# Minibinder substitutions against a Bacteroidota NIPSNAP protein

The binder covers a mostly helical surface of its target, a NIPSNAP protein from Bacteroidota. Methionines and aromatic residues form a hydrophobic patch there, bordered by charged side chains and the edge of a strand. All structures and binding effects here are computed, not measured, and may be mistaken.

Target sequence: MKTVPTKVFVALAAFTISFSAFCQEKTTQAFWVHEDRVKPSMITDYEKVSKELNEACKTHNIQTLSWITSQTDDFRYLFVSPIDSLSDISKASKGFGALREKMGSDAFDKLFDDMDKCYDSHGDYVIVMDKSLSYMPNGITQTPEGMDYRRFYYLHTTPAGMAPLKEAIMKVKEMYEAKGSTSYYRIYRSGFGNMGSFYMVAVAAKDGTAYETQSAENDKLLGPEAMEVFGGVMQHITKMEEFSGRMRADLAYSPNN

Starting binder, 63 residues: SMTLAEAMPLVRRKAREYKLTKSEIRFMIKVLRSVFPDASPEEQEKVRELEEELLREAEERAA

Modelled complex:
Amino acid sequence: MKTVPTKVFVALAAFTISFSAFCQEKTTQAFWVHEDRVKPSMITDYEKVSKELNEACKTHNIQTLSWITSQTDDFRYLFVSPIDSLSDISKASKGFGALREKMGSDAFDKLFDDMDKCYDSHGDYVIVMDKSLSYMPNGITQTPEGMDYRRFYYLHTTPAGMAPLKEAIMKVKEMYEAKGSTSYYRIYRSGFGNMGSFYMVAVAAKDGTAYETQSAENDKLLGPEAMEVFGGVMQHITKMEEFSGRMRADLAYSPNN
Amino acid sequence: SMTLAEAMPLVRRKAREYKLTKSEIRFMIKVLRSVFPDASPEEQEKVRELEEELLREAEERAA
């Protein structure tokens, strides 16, 4: 009986293990975010044009575009799309090209010209949801039913601080699990296109009053341990920013099958 | 289990050691109040004084 050479056997085993690990389950999901920083005086005009864009996409059933929308109380509009790679963003360019053909160039160009009058700055970047750091034991969803209110916490750090901050965030999840918290959240990290390093926490609630009640009850449930654990997070950040907002399903788009 | 009297020096120490910003201090103080919801009026005043102390120190660090 001839034995297989050790190098060949090791290579086959490594190849098999790599495919199995790679194909079993993603622990992250990247998102492309388009952010419009709308002038408060232009909100009505902006929303009118944004709804026109949504309706145009629906009318023509544009297959290569899909997004959910959130609005912050400081007048940012965030259009969020899942991506598998940066090349998926160029697919969106083709989707807008198809829309332009179907609307006609004059109508399309006017729509985007009118939209561009509503903000002085906007941009695009990637954030990466980390399922292992997120606390939503009944299944992770961006849009839990009846829960349109959002509280966002941006935990800014340095490139060197990303790893120890991740470890501190894991301890927060462990504390939530140990206490049986029902205050679910999603964790995202800064990806391509961001000038800064951060983790972002997204918390959903019915409304602002429900969020404040939920937050106070959760802190009471966590108990005094929370000050050590949250302090551990604060040790590794340079700044925390907090924003409130809501989901805007009326500004979202998904194609029909 | 930790009392409010024990937790206040902990928050003060972390704020100073980690050089917490105003928003981080407000977050930690909000957590402190929520963990100890039955604080007496005297204890609530001490928490308010702690918050003012730490916010002033953070403002001086940012200057």

The binder's second helix lies across the target's M227, F230 and M234, while its first helix reaches E228, G231 and Q235. Residues numbered above 150 belong to the target, and the rest to the binder. Each mutant is made from the current lead, the best design so far, and compared with it.

## 1. K30→I

In the second helix, K30 forms a salt bridge with the target's E212 and lies near the like-charged R151. Isoleucine here is predicted to diminish binding sharply. The mutant cannot be placed reliably on the target, so its contacts are unknown, but this charged margin probably suits a long polar side chain better than a branched hydrocarbon.

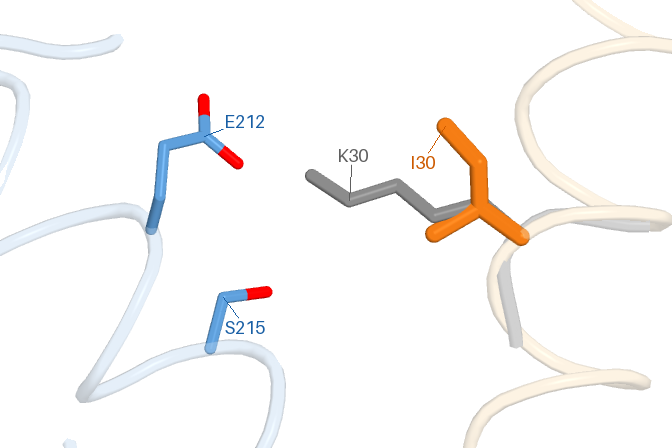
K30→I with target E212 and S215; close-ups show the old side chain in gray, the new one in orange and target residues in blue. Only one of the repeated predictions is pictured each time, with dashes for its possible hydrogen bonds; the text counts only contacts that most of the models share.

## 2. E24→M

E24, early in the second helix, touches the target's M234 and I237 and hydrogen-bonds to the backbone of M240. With methionine, predicted affinity is higher, and this mutant becomes the current lead. M24 gives up the hydrogen bond but keeps the hydrophobic neighbours and adds T238 and K239. A flexible nonpolar chain probably fits here without the cost of partly burying a charge.

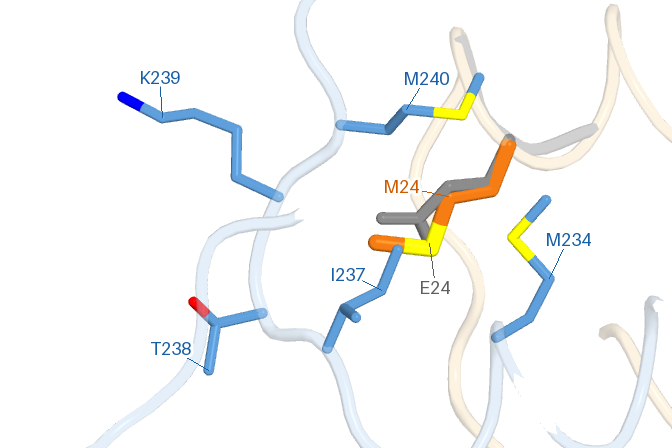
E24→M with target M234, I237, T238, K239 and M240.

## 3. V31→P

V31 sits midway along the second helix, against the target's D219, M227 and F230. The proline mutant ranks far worse. P31 retains only D219, and new contacts elsewhere do not compensate. Proline lacks the amide hydrogen a helix needs, so it likely distorts the backbone as well as leaving the hydrophobic patch.

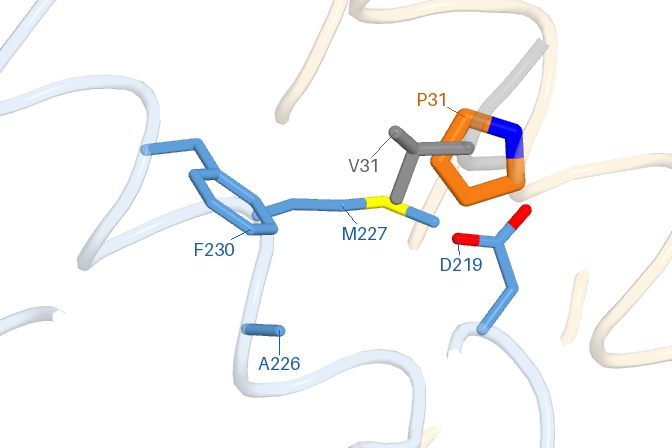
V31→P with target D219, A226, M227 and F230.

## 4. Y18→W

Y18, in the first helix, rests against the target's Q235. Tryptophan is predicted to destabilize the complex severely. W18 still meets Q235, but K14 loses G231 and V35 loses M227. The wider double ring may be too bulky to let the binder settle.

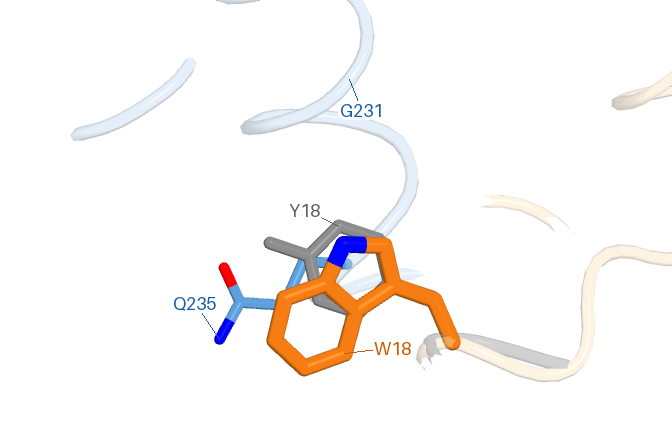
Y18→W with target G231 and Q235.

## 5. V35→L

At the end of the second helix, V35 contacts the target's D219, G223, P224 and M227. Leucine is expected to reduce affinity. L35 loses D219, while nearby L32 and F36 lose M227 and P224, respectively. Although A7 and S34 gain contacts, the longer side chain may prop this end of the helix away.

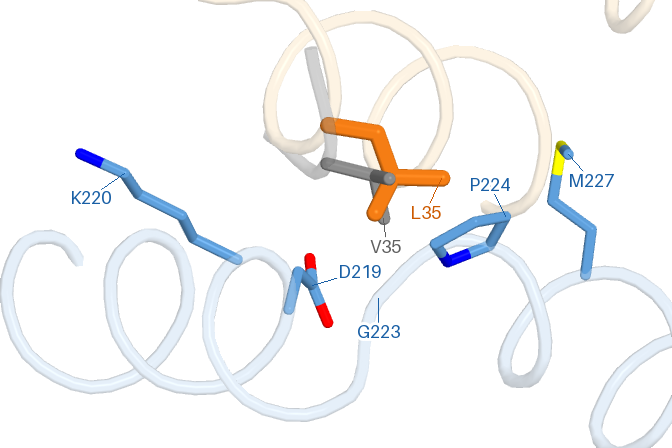
V35→L with target D219, K220, G223, P224 and M227.

## 6. S34→E

S34, in the second helix, lies against the target's A216 and D219. Glutamate leaves predicted affinity essentially unchanged, and the substitution is not kept. E34 retains both neighbours and hydrogen-bonds to S215, but its charge sits near the acidic E212 and D219. The gain and the repulsion may cancel.

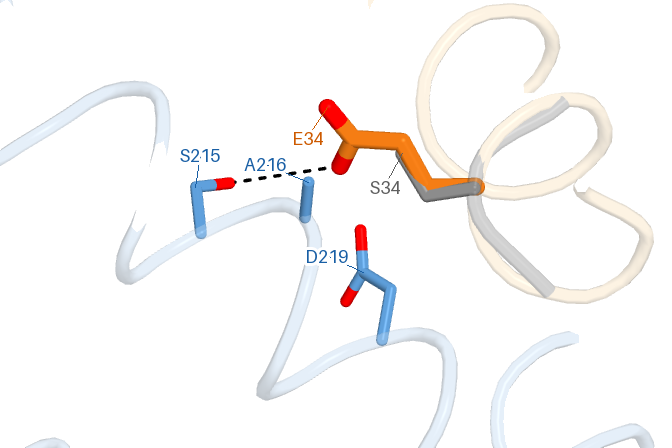
S34→E with target S215, A216 and D219.

## 7. P37→Y

P37, in the loop after the second helix, touches the target's K220. The tyrosine mutant ranks about the same, so proline stays. Y37 also meets K220 and finds no new partner, suggesting that extra bulk at this edge has little to engage.

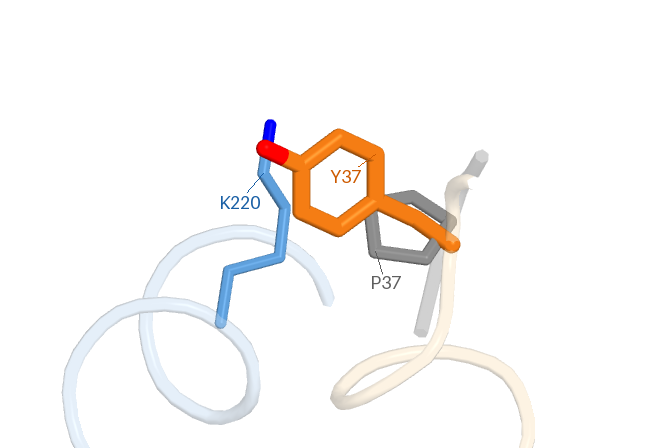
P37→Y with target K220.

## 8. S23→W

Near the start of the second helix, S23 hydrogen-bonds to the backbone of the target's M240. Predicted affinity is much lower with tryptophan. W23 leans on M240 without that bond, and the distant S34 and F36 lose contacts. A large ring seems a poor replacement for a small hydroxyl that can approach the strand closely.

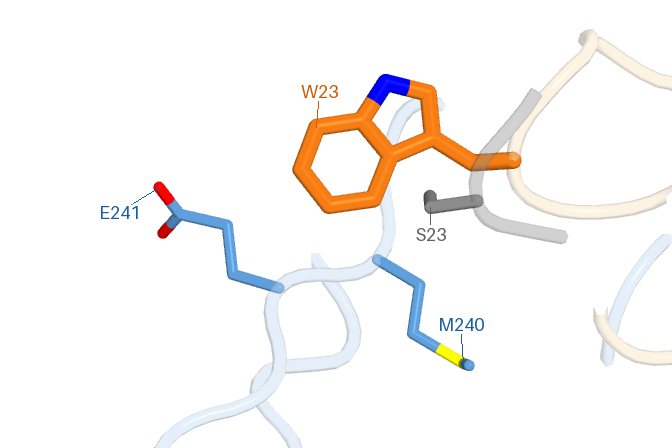
S23→W with target M240 and E241.

## 9. L20→Q

L20, in the loop between the first two helices, contacts the target's M234. Glutamine is predicted to diminish binding greatly. Q20 still touches M234 and even hydrogen-bonds to its backbone, but K14 loses its salt bridge with E228 as contacts rearrange. The position probably needs nonpolar bulk, which a new hydrogen bond does not replace.

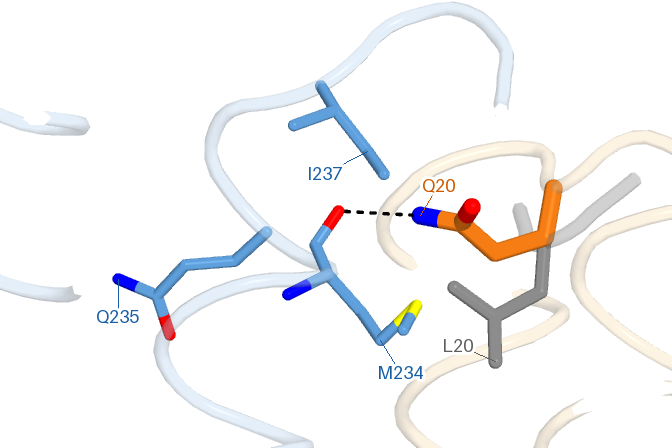
L20→Q with target M234, Q235 and I237.

## 10. Y18→F

This substitution removes the hydroxyl from Y18, the first-helix ring that lies against the target's Q235. It is predicted to have little effect on binding and is not carried forward. F18 keeps the Q235 contact. Together with the tryptophan result, this suggests that ring size matters more than the hydroxyl.

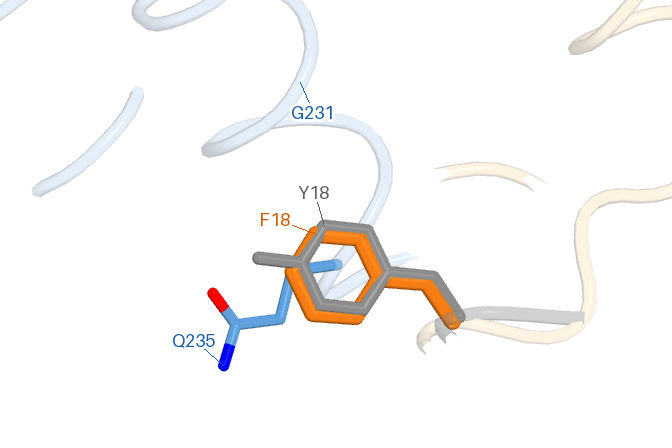
Y18→F with target G231 and Q235.

## 11. F27→I

F27 projects from the second helix into a cluster of the target's Y153, F230, M234 and M240. The isoleucine mutant ranks far worse. No dependable binding arrangement emerges for it. A shorter, branched side chain presumably cannot fill the space that the flat ring occupies.

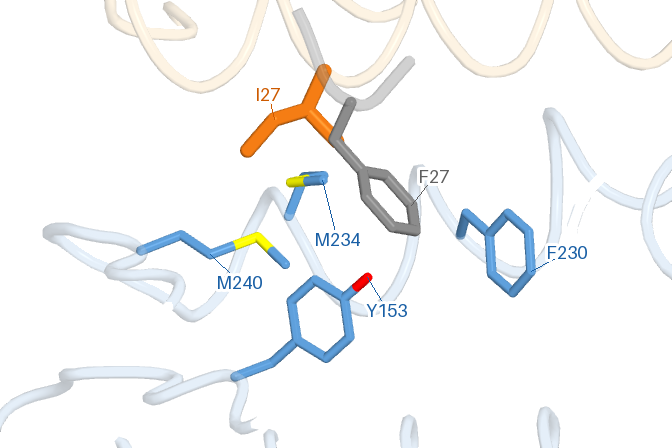
F27→I with target Y153, F230, M234 and M240.

## 12. L32→F

L32, in the second helix, touches the target's M227. With phenylalanine, predicted affinity is lower. F32 still reaches M227, but V35 loses both D219 and M227, and G231 is contacted by Y18 instead of K14. The rigid ring may crowd the site and shift the binder.

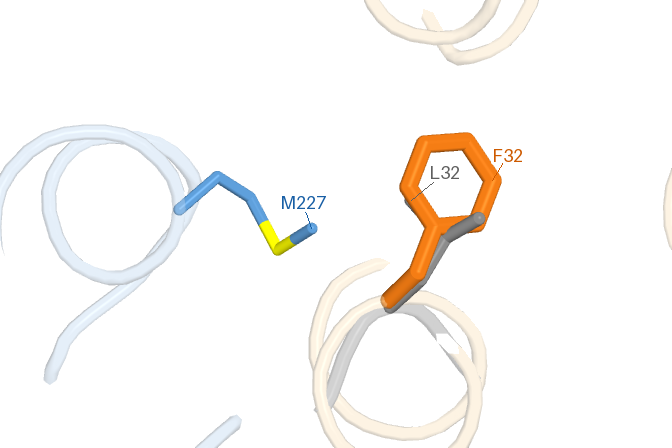
L32→F with target M227.

## 13. L20→A

Here the loop residue L20, which lies against the target's M234, is cut back to a methyl group. The change is predicted to destabilize the complex substantially. A20 has no consistent target contact, and K14 and M24 also lose neighbours. As with glutamine, the likely cause is lost hydrophobic bulk, which may also support the binder's own fold.

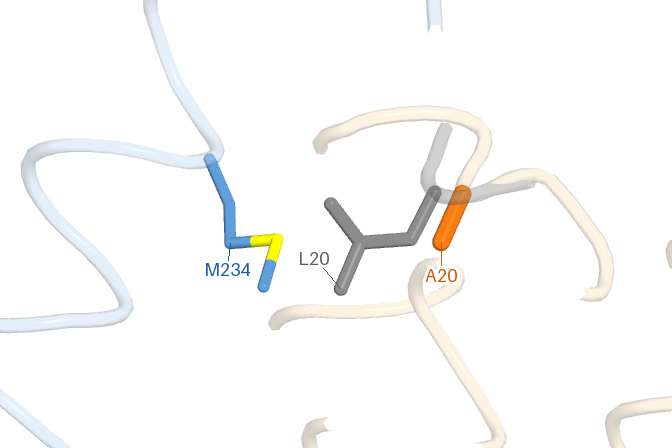
L20→A with target M234.

## 14. F27→M

Methionine replaces the F27 ring that sits among the target's Y153, F230, M234 and M240. This is expected to reduce affinity greatly. M27 keeps the other neighbours but misses F230. Since isoleucine also fares badly, hydrophobicity alone appears insufficient, and the site probably needs an aromatic ring's shape.

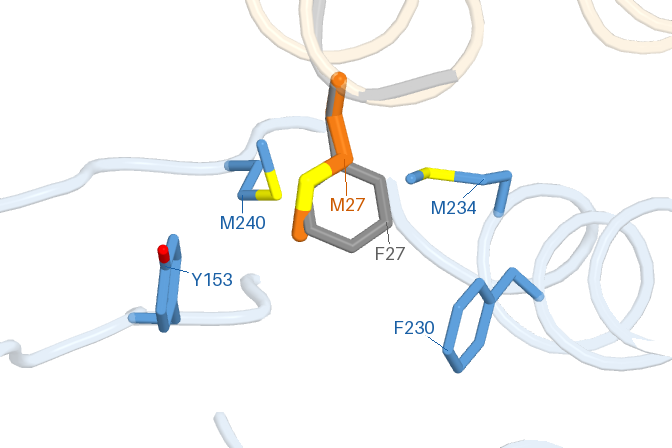
F27→M with target Y153, F230, M234 and M240.

## 15. S23→F

Phenylalanine takes the place of S23, whose hydrogen bond reaches the target's M240 backbone. The mutant ranks worse, though by less than the tryptophan version. F23 touches M240 and E242 but lacks the bond, and M24, S34 and V35 lose contacts. Both rings point to a preference for a small polar residue.

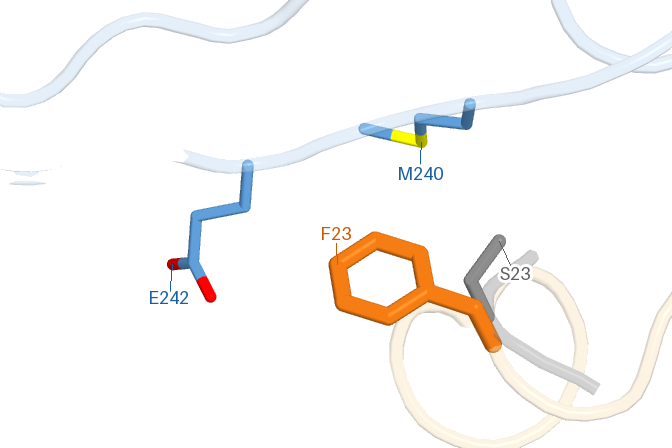
S23→F with target M240 and E242.

## 16. K14→Y

K14, in the first helix, touches the target's E228 and G231 and forms a salt bridge with E228. Tyrosine is predicted to boost binding, making this mutant the current lead. Y14 contacts only G231, and the binder's M2 moves from P224 to E228. The contacts do not clearly explain the gain, though a ring may lie well over the flat spot that glycine leaves on a helix.

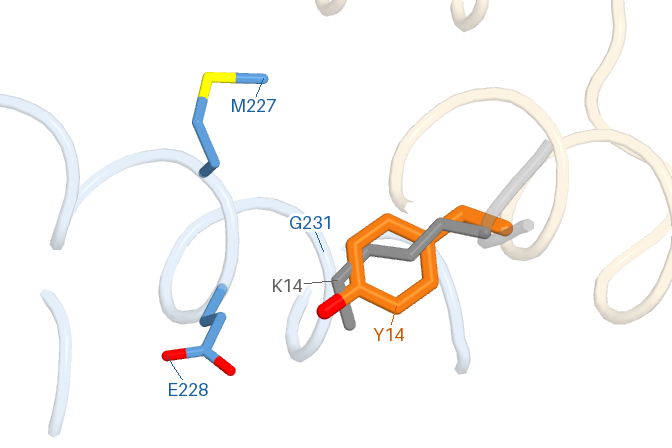
K14→Y with target M227, E228 and G231.

## 17. L20→M

In the current lead, the loop residue L20 only grazes the target's M234. Methionine leaves predicted affinity about level, so leucine is retained. M20 makes steadier contact with M234. Unlike glutamine or alanine, it preserves a sizeable nonpolar side chain, which is probably why it is tolerated.

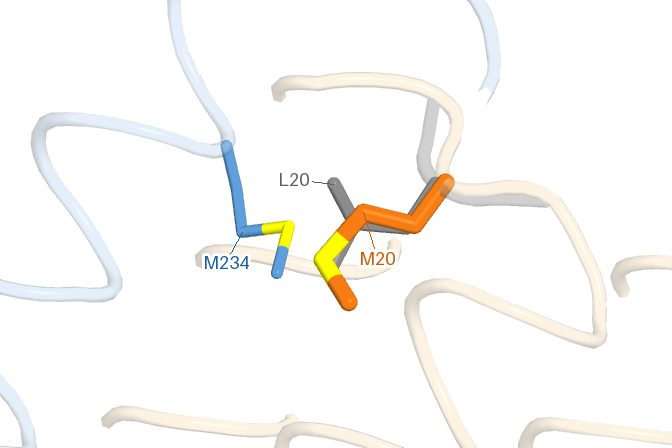
L20→M with target M234.

## The final design

The best design overall carries E24→M + K14→Y. It ranks far better than the start, and its interface is predicted with confidence.

Final sequence: SMTLAEAMPLVRRYAREYKLTKSMIRFMIKVLRSVFPDASPEEQEKVRELEEELLREAEERAA

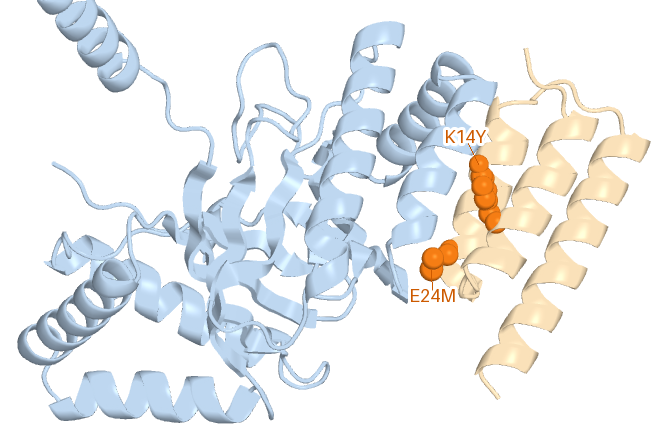
The whole final complex, with the target in pale blue, the binder in pale orange and the side chains that differ from the start as orange spheres.

## What this target wants from a binder

The predictions favor a helix that lays hydrophobic side chains across the target's M227, F230 and M234. At its centre, binder position 27 needs phenylalanine, with neither isoleucine nor methionine standing in. M28, V31, L32 and V35 extend this surface, although position 28 is untested. Methionine is preferred to glutamate at 24, and loop position 20 accepts leucine or methionine.

On the first helix, the predictions favor tyrosine over lysine at 14, above the target's G231, and tyrosine or phenylalanine at 18, against Q235. The polar positions to preserve are S23, bonded to the M240 backbone, and K30, which in the final model pairs with the target's D219 and hydrogen-bonds to S215. Positions 34 and 37 tolerate the substitutions tried, with no predicted benefit.

The changes to avoid, by these predictions, are proline at 31, isoleucine at 30, a small or polar residue at 20, and extra bulk at 18, 23, 32 or 35. A new contact is not enough if it comes at the expense of the fit around it.